The target, an ankyrin repeat domain-containing protein from Burkholderia: MEQIKTNDEYLFDISTSLQKLKTAVFRDVNEQKFTESESIQVDAAIYTNNTKLVKELESNGVDLSKEKGKALLTAIALGRNEVALHLLDKTRINPAIQNGAPLIVGAMSNNIQMLFELSERMKKRNGIDHDNAVDALSTAVCFGQKEAVDVLLQEYDGFKSADFSKVIVDKATKKPGFCNEDLSLYIQTKIPAYMSAKLKREIADETKQIQEKRSRGAFMSV

The starting design, a 63-residue minibinder: MTKKEKKEELKELMPFAFVDGWLEVMDELEENDDSGGDENRDLFYDFLKKFLEIFKELEEEFE

Co-folded model of the target and the binder:
């Protein structure tokens, strides 16, 4: 942002933008769907959960991966998971597009199904990126999404103590009415078990590697 | 339109506003030829804090 707006200016901008978007979405649903820009038509189709219209837009040549994957992010944020999975699987959008935006919007919206689906696809590629996981965890805490926190702690085993401190301390001390104190305390209760389980997995992996080397070395020396 | 109805409208449109706002931040980073790292994370956290402040104030307006 080039210049810091006052709170009143920002509230006016957000309220105006939300009203314009709602007007366009309802017009596409109730009157004429295809007289607006492609972006608005895509948003209206996703908002109304109209999978048929999404597929018709694709068949007419609309690129649903354009605008940096906005269609995928919108579908995840709204819980339109059939559409979201269609976009991931048919258009081959990278599940970590835009620096992990799919995980971030899934965490924001407490979209548990998509958090698991994204985790699965990321693990099949290069794993869940550390920065993406931390950003998603921070987002889940900011929006008070306890179940999303649980999924992220379950699905990503690379969180460090510094990651938890950043999420808990900065959020808890910035603004009383803005901070999610209950969720910060919740995470604090989970850290010991998380770090213990992480350590146990690391020890088990090292032991397995040593045993595999011993088995391979014994075979090779025979 | 009642305060309750306006509050529900705000919650209904919040996902669109978040996605649009996030993508605008990413466009801004690209225009500045900024390739990420700590700068991207600072901008991300600033966006989260500002978004939540504004959305909470909007919700309180309709209580």
């Amino acid at each position: 942002m080039e210049q810091i707006k006052t709170n009143d200016e920002y509230l006016f901008d957000i309220s105006t933008s939300l009203q314009k978007l709602k007007t366009a979405v309802f017009r596409d649903v109730n009157e004429q769907k295809f007289t607006e820009s492609e972006s608005i038509q895509v948003d209206a189709a996703i908002y109304t959960n109209n999978t048929k219209l999404v597929k018709e837009l694709e068949s007419n040549g609309v690129d649903l991966s354009k605008e940096k994957g906005k269609a995928l992010l919108t579908a995840i944020a709204l819980g339109r998971n059939e559409v979201a999975l269609h976009l991931l699987d048919k258009t081959r959008i990278n599940p970590a597009i835009q620096n992990g935006a799919p995980l971030i919007v899934g965490a924001m919206s407490n979209n548990i199904q998509m958090l698991f689906e994204l985790s699965e696809r990321m693990k099949k590629r290069n794993g869940i990126d550390h920065d993406n996981a931390v950003d998603a965890l921070s987002t889940a805490v900011c929006f008070g999404q306890k179940e999303a926190v649980d999924v992220l702690l379950q699905e990503y085993d690379g969180f460090k103590s510094a990651d938890f401190s950043k999420v808990i301390v900065d959020k808890a001390t910035k603004k009383p009415g803005f901070c999610n104190e209950d969720l910060s305390l919740y995470i604090q209760t989970k850290i010991p078990a998380y770090m213990s389980a992480k350590l146990k997995r690391e020890i088990a992996d090292e032991t397995k590697q040593i045993q595999e080397k011993r088995s391979r070395g014994a075979f090779m020396s025979v | 339109m009642t305060k309750k109805e306006k509050k529900e409208e705000l919650k209904e449109l919040m996902p669109f506003a978040f996605v649009d706002g996030w993508l605008e931040v990413m466009d801004e980073l690209e225009e500045n030829d900024d390739s990420g790292g700590d700068e991207n994370r600072d901008l991300f956290y600033d966006f989260l804090k500002k978004f939540l402040e504004i959305f909470k104030e909007l919700e309180e307006e309709f209580e």

The site is largely helical. The binder's first helix covers a nonpolar stretch including target L73, A77, L78 and I104, bordered by target K22, K68 and K70. Its second helix meets target D135, S138, C142 and F143. Every structure and outcome described here is computed rather than measured.

Replacements are always in the binder. Each mutant is made from and compared with the current lead, initially the starting design.

If I introduce V25→L/R41→Y/E53→K, does predicted binding go down?

Result: No, it goes up, and this mutant becomes the current lead. Binder R41 forms salt bridges with target D131 and D135 but sits near the like charge of target K166. Tyrosine instead rests against target V134, S138 and K166, hydrogen bonding to S138 and the K166 backbone, and the pose shifts. Relief of repulsion may help, though the other replacements, which make no lasting contact, could also contribute.

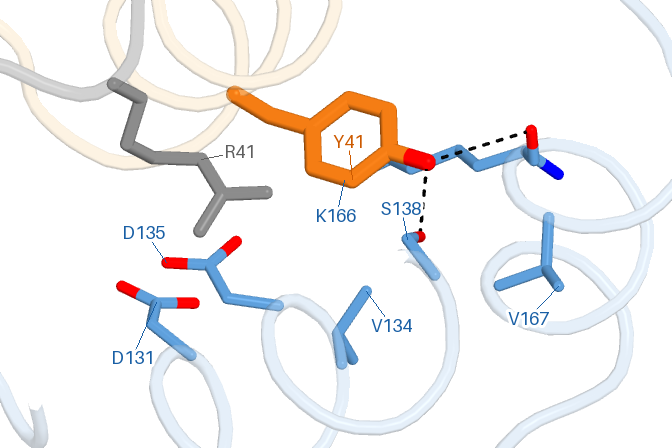
R41→Y near target D131, D135, S138 and K166, with the old side chain gray, the new one orange and target residues blue. In every panel, a dashed line is a polar contact in that particular model; the text counts only contacts that most of the models share.

True or false: with F55→K, is the binder expected to bind less well than the current lead?

Result: False; it is predicted to bind about as well, and the lead stays. Neither side chain at this second-helix position steadily touches the target, which may explain why a charge is tolerated.

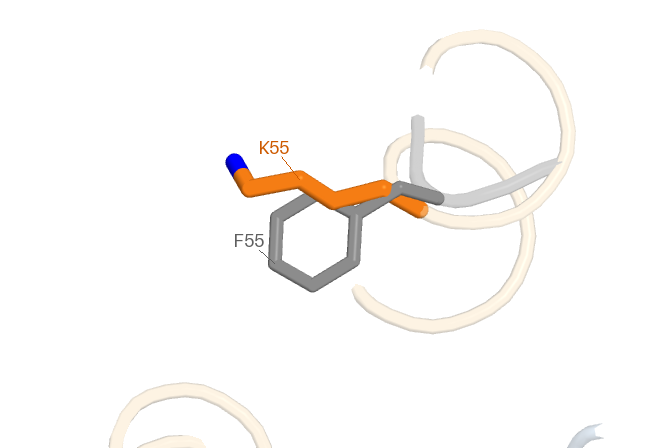
F55→K, with no target residue near enough to draw.

Would P15→I/L23→D/K49→I likely compromise the binder's hold on the target?

Result: Yes, the predicted hold is far weaker, and the mutant is dropped. In the lead, binder P15 sits against target A77 and L78, binder L23 against target K70, L73 and Q98, and binder K49 pairs with target D170. Lost nonpolar packing or charge pairing could matter, but the mutant cannot be placed reliably, so its contacts are unknown.

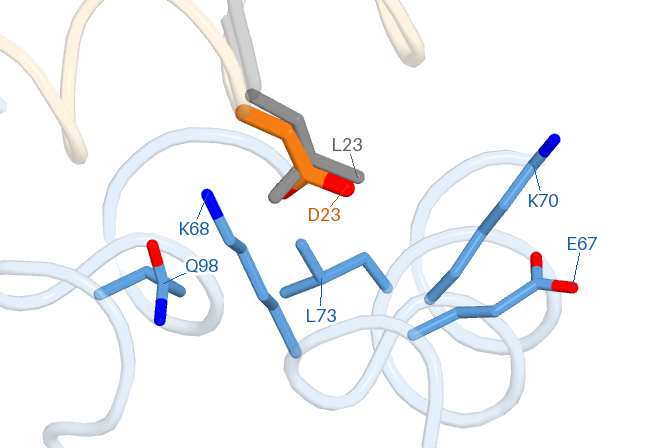
L23→D laid onto the earlier pose, near target K70, L73 and Q98.

Is the A17→V/D42→Q/E57→L mutant going to bind the target worse?

Result: Yes, far worse by prediction, so the lead stays. Binder A17 touches target I14 and hydrogen bonds through its backbone to target Y10, whereas valine only grazes target L21. Glutamine loses binder D42's salt bridge to target K171, and position 57 has no stable contact either way. The blame cannot be assigned to one replacement.

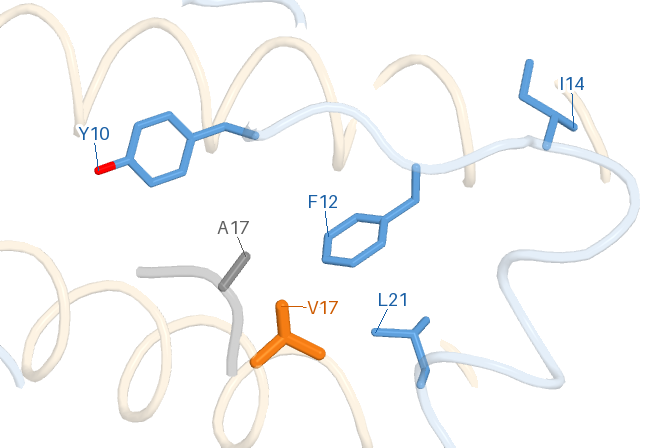
A17→V with target Y10, I14 and L21.

Is the P15→A/Y45→V/K50→R mutant a poorer binder than the current lead?

Result: No, it is predicted to be a better binder, and it takes over as lead. Alanine keeps proline's contacts with target A77 and L78 and generally suits a helix better. Binder V45 settles against target F178, which tyrosine only brushes, while position 50 stays out of the interface. Binder E12 also gains a salt bridge to target R80. The replacements share the credit.

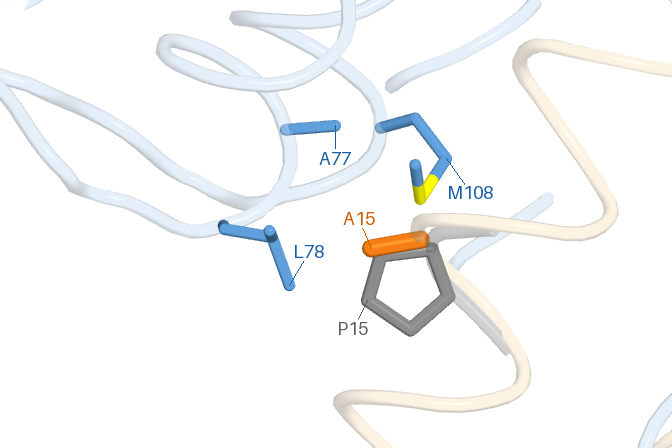
P15→A with target A77, L78 and M108.

Does the D42→Q/F44→H/I54→V mutant enhance binding to the target?

Result: No, predicted binding is essentially unaltered, and the lead stands. Binder position 42 loses target K171, position 44 keeps target D135 but loses I104, and position 54 trades target Y10 for N7. A new salt bridge from binder D38 to target K166 may offset the losses.

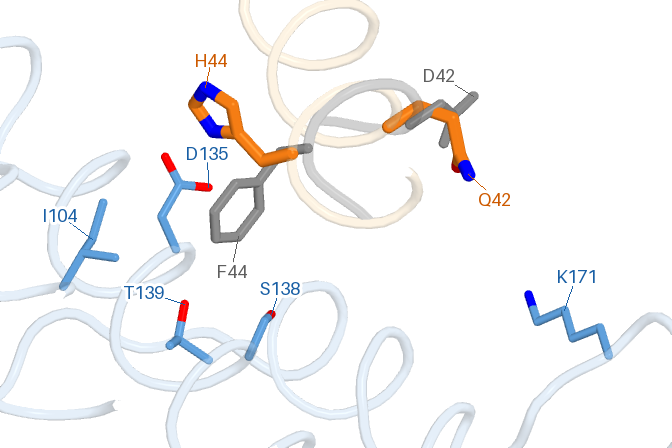
F44→H and D42→Q with target I104, D135 and K171.

So if I introduce E9→R/F16→I/K49→Q, does binding go down?

Result: Yes, modelled binding drops, and the mutant is set aside. Binder F16 reaches target L18, L21, D43, T74 and L78; the shorter, branched isoleucine retains only L78. Binder position 9 leaves target L18, position 49 loses its salt bridge to target D170, and the pose moves. Reduced packing and lost charge pairing are both plausible causes.

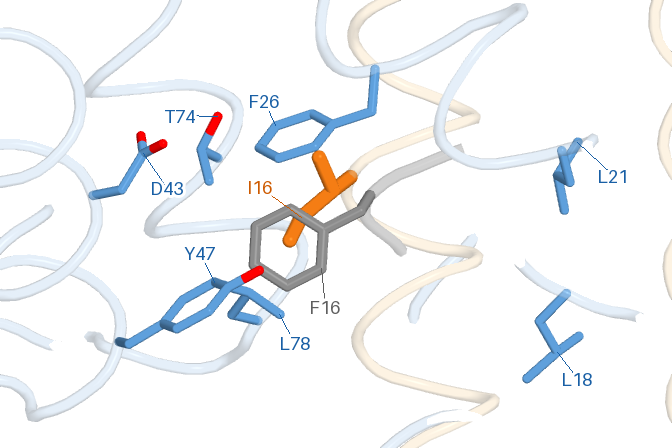
F16→I among target L18, L21, D43, T74 and L78.

True or false: with D42→E, does the binder fall behind the current lead?

Result: False; it is computed to bind about as well, so D42 stays. Glutamate preserves the salt bridge to target K171, whose flexible side chain can probably accommodate either acid.

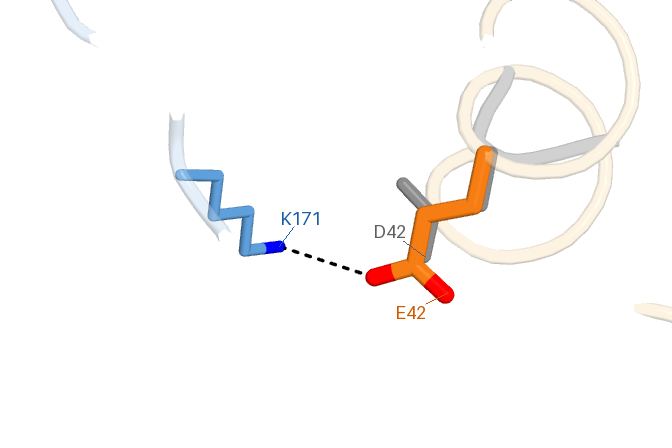
D42→E beside target K171.

Would M14→V/V19→L/W22→Y likely compromise the binder's hold?

Result: Yes, the prediction is a severe loss, and the lead is kept. Valine gives up binder M14's contacts with target M108 and F143. In a shifted pose, binder position 19 moves from target L73 to T74, and position 22 leaves target A101 and I104, merely skimming L73. The first helix appears to lose its nonpolar fit.

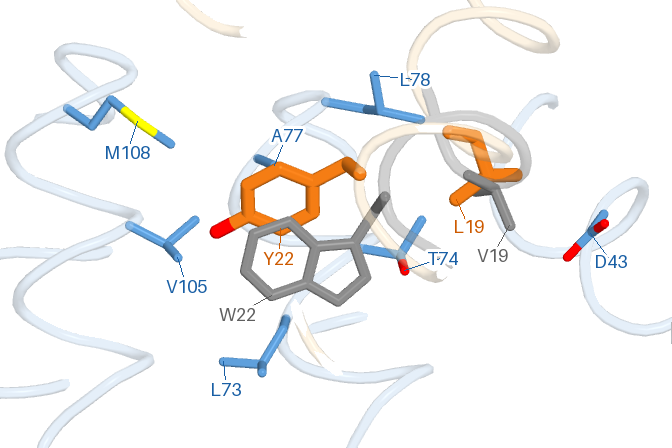
W22→Y and V19→L near target L73, T74 and V105, with the old binder laid onto the new pose.

Is the mutant with only W22→Y going to bind the target worse?

Result: No, it is predicted to bind better, and it becomes the current lead. Tyrosine keeps tryptophan's packing against target A101 and I104 and adds a hydrogen bond to the backbone of target Q98, the likely source of the gain. The previous loss therefore points to M14→V, V19→L or the combination.

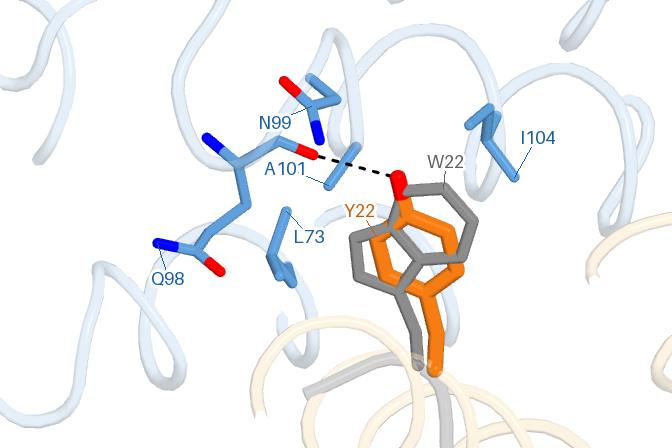
W22→Y with target Q98, A101 and I104.

Is the E12→K/A17→I/D38→E mutant a poorer binder than the current lead?

Result: No, it is a roughly equivalent binder in the prediction, and it is not carried forward. Binder K12 still lies against target Y47 and L78, but loses the hydrogen bond to Y47 and faces target R80 with a like charge. Binder E38 gains salt bridges to target K166 and K171, perhaps compensating. Binder I17 makes no persistent contact.

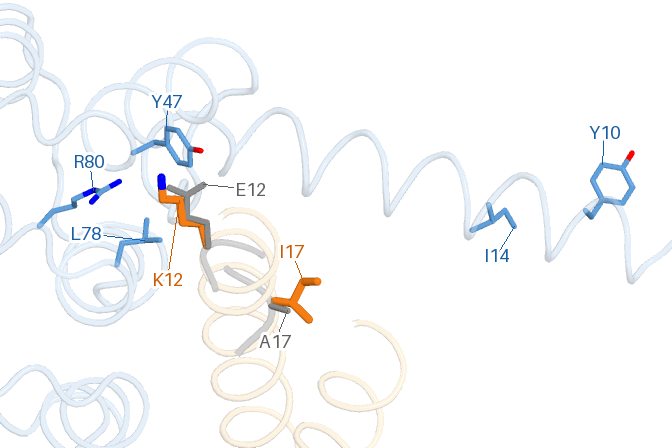
E12→K and A17→I with target I14, Y47, L78 and R80.

Does A17→I alone enhance binding?

Result: No, computed binding is about the same, and alanine stays. Isoleucine turns a glancing contact with target I14 into packing, without evident benefit. Since this larger residue fits, bulk alone seems a poor explanation for the earlier loss involving A17→V.

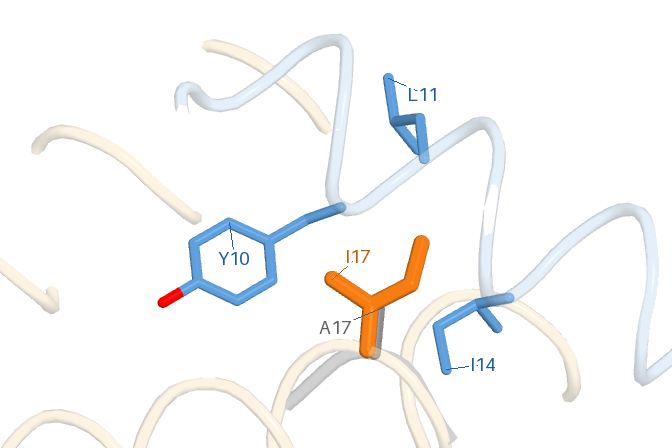
A17→I with target Y10, L11 and I14.

If I introduce F18→V/E30→Q/F44→H, does binding go down?

Result: Yes, it is predicted to drop, so the lead is unchanged. Binder F18 spans target I104, V105, M108 and F143, while valine reaches only M108. Binder position 30 remains marginal, and H44 adds hydrogen bonds to target T139 and the target D135 backbone. Because F44→H is tolerated in an earlier mutant, losing the ring at 18 is the likelier cause, though it is not isolated.

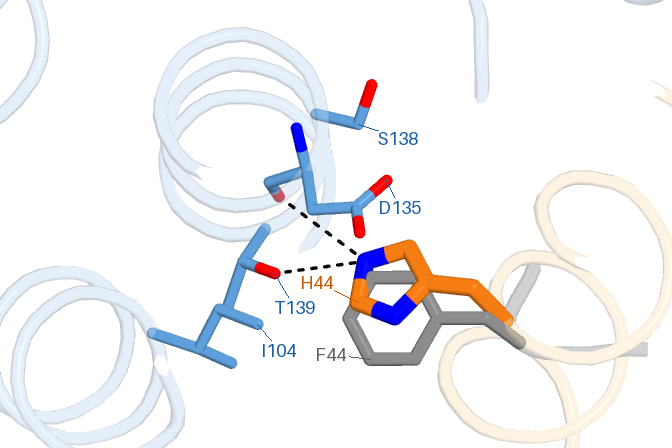
F44→H with target I104, D135 and T139.

True or false: with F16→M/G21→K/L23→F, does the binder bind less well than the current lead?

Result: False; its modelled binding is comparable, and the lead remains. Methionine keeps target D43, T74 and L78 but loses L18, L21 and Y47. Binder K21 now leans on target Y10, and binder F23 extends leucine's contacts to target K68, so gains and losses may cancel.

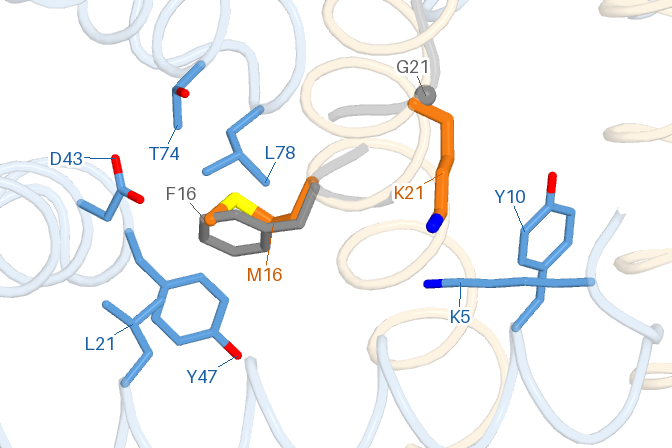
F16→M and G21→K with target Y10, D43, T74 and L78.

Would A15→Y/V19→M/L52→V likely compromise the hold on the target?

Result: Yes, the expected hold is much weaker, and the mutant is discarded. Tyrosine leaves alanine's place on target A77 and L78 for M108 and S109, while methionine spreads from target L73 to K70, T74 and V105. Binder position 52 keeps its partners. The pose shifts and binder E12 loses target Y47, suggesting that the larger side chains displace the first helix.

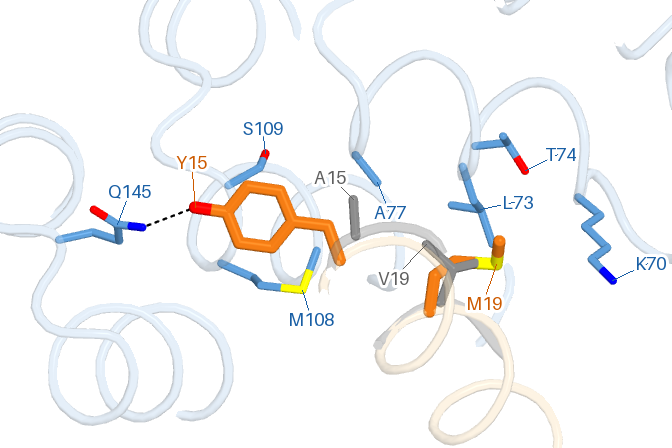
V19→M and A15→Y near target L73, A77 and M108, with the old binder laid onto the new pose.

The best design overall is the lead produced by W22→Y alone. It carries P15→A/W22→Y/V25→L/R41→Y/Y45→V/K50→R/E53→K and is predicted to bind far better than the start, with a confidently modelled interface.

Its sequence: MTKKEKKEELKELMAFAFVDGYLELMDELEENDDSGGDENYDLFVDFLKRFLKIFKELEEEFE

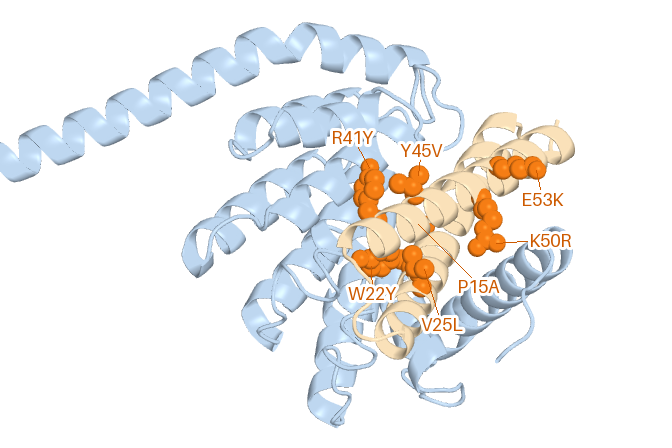
The final complex, with the target pale blue, the binder pale orange and side chains that differ from the start as orange spheres.

On the binder's first helix, the predictions favor large nonpolar side chains beside small ones. Binder F16 covers the target surface around T74 and L78, where methionine also appears tolerable, and binder F18 spans target I104 to F143. Compact A15 and V19 sit alongside, with nonpolar M14 and L23. The clearest single preference is tyrosine at binder position 22, which combines packing with a hydrogen bond to the target's backbone.

On the second helix, the favored design has Y41 against target S138 and K166, V45 against target F178, and nonpolar F44, L48, F51 and L52. Binder acids at 9, 12, 20, 27 and 42 meet target lysines and R80, and binder K49 meets target D170, although the pairs at 12 and 42 appear replaceable when others form.

The predictions argue against enlarging binder positions 15 and 19, putting short branched residues at 14, 16 or 18, making 23 acidic, or removing the charge at 49. Each of these cautions comes from combined replacements and remains an inference.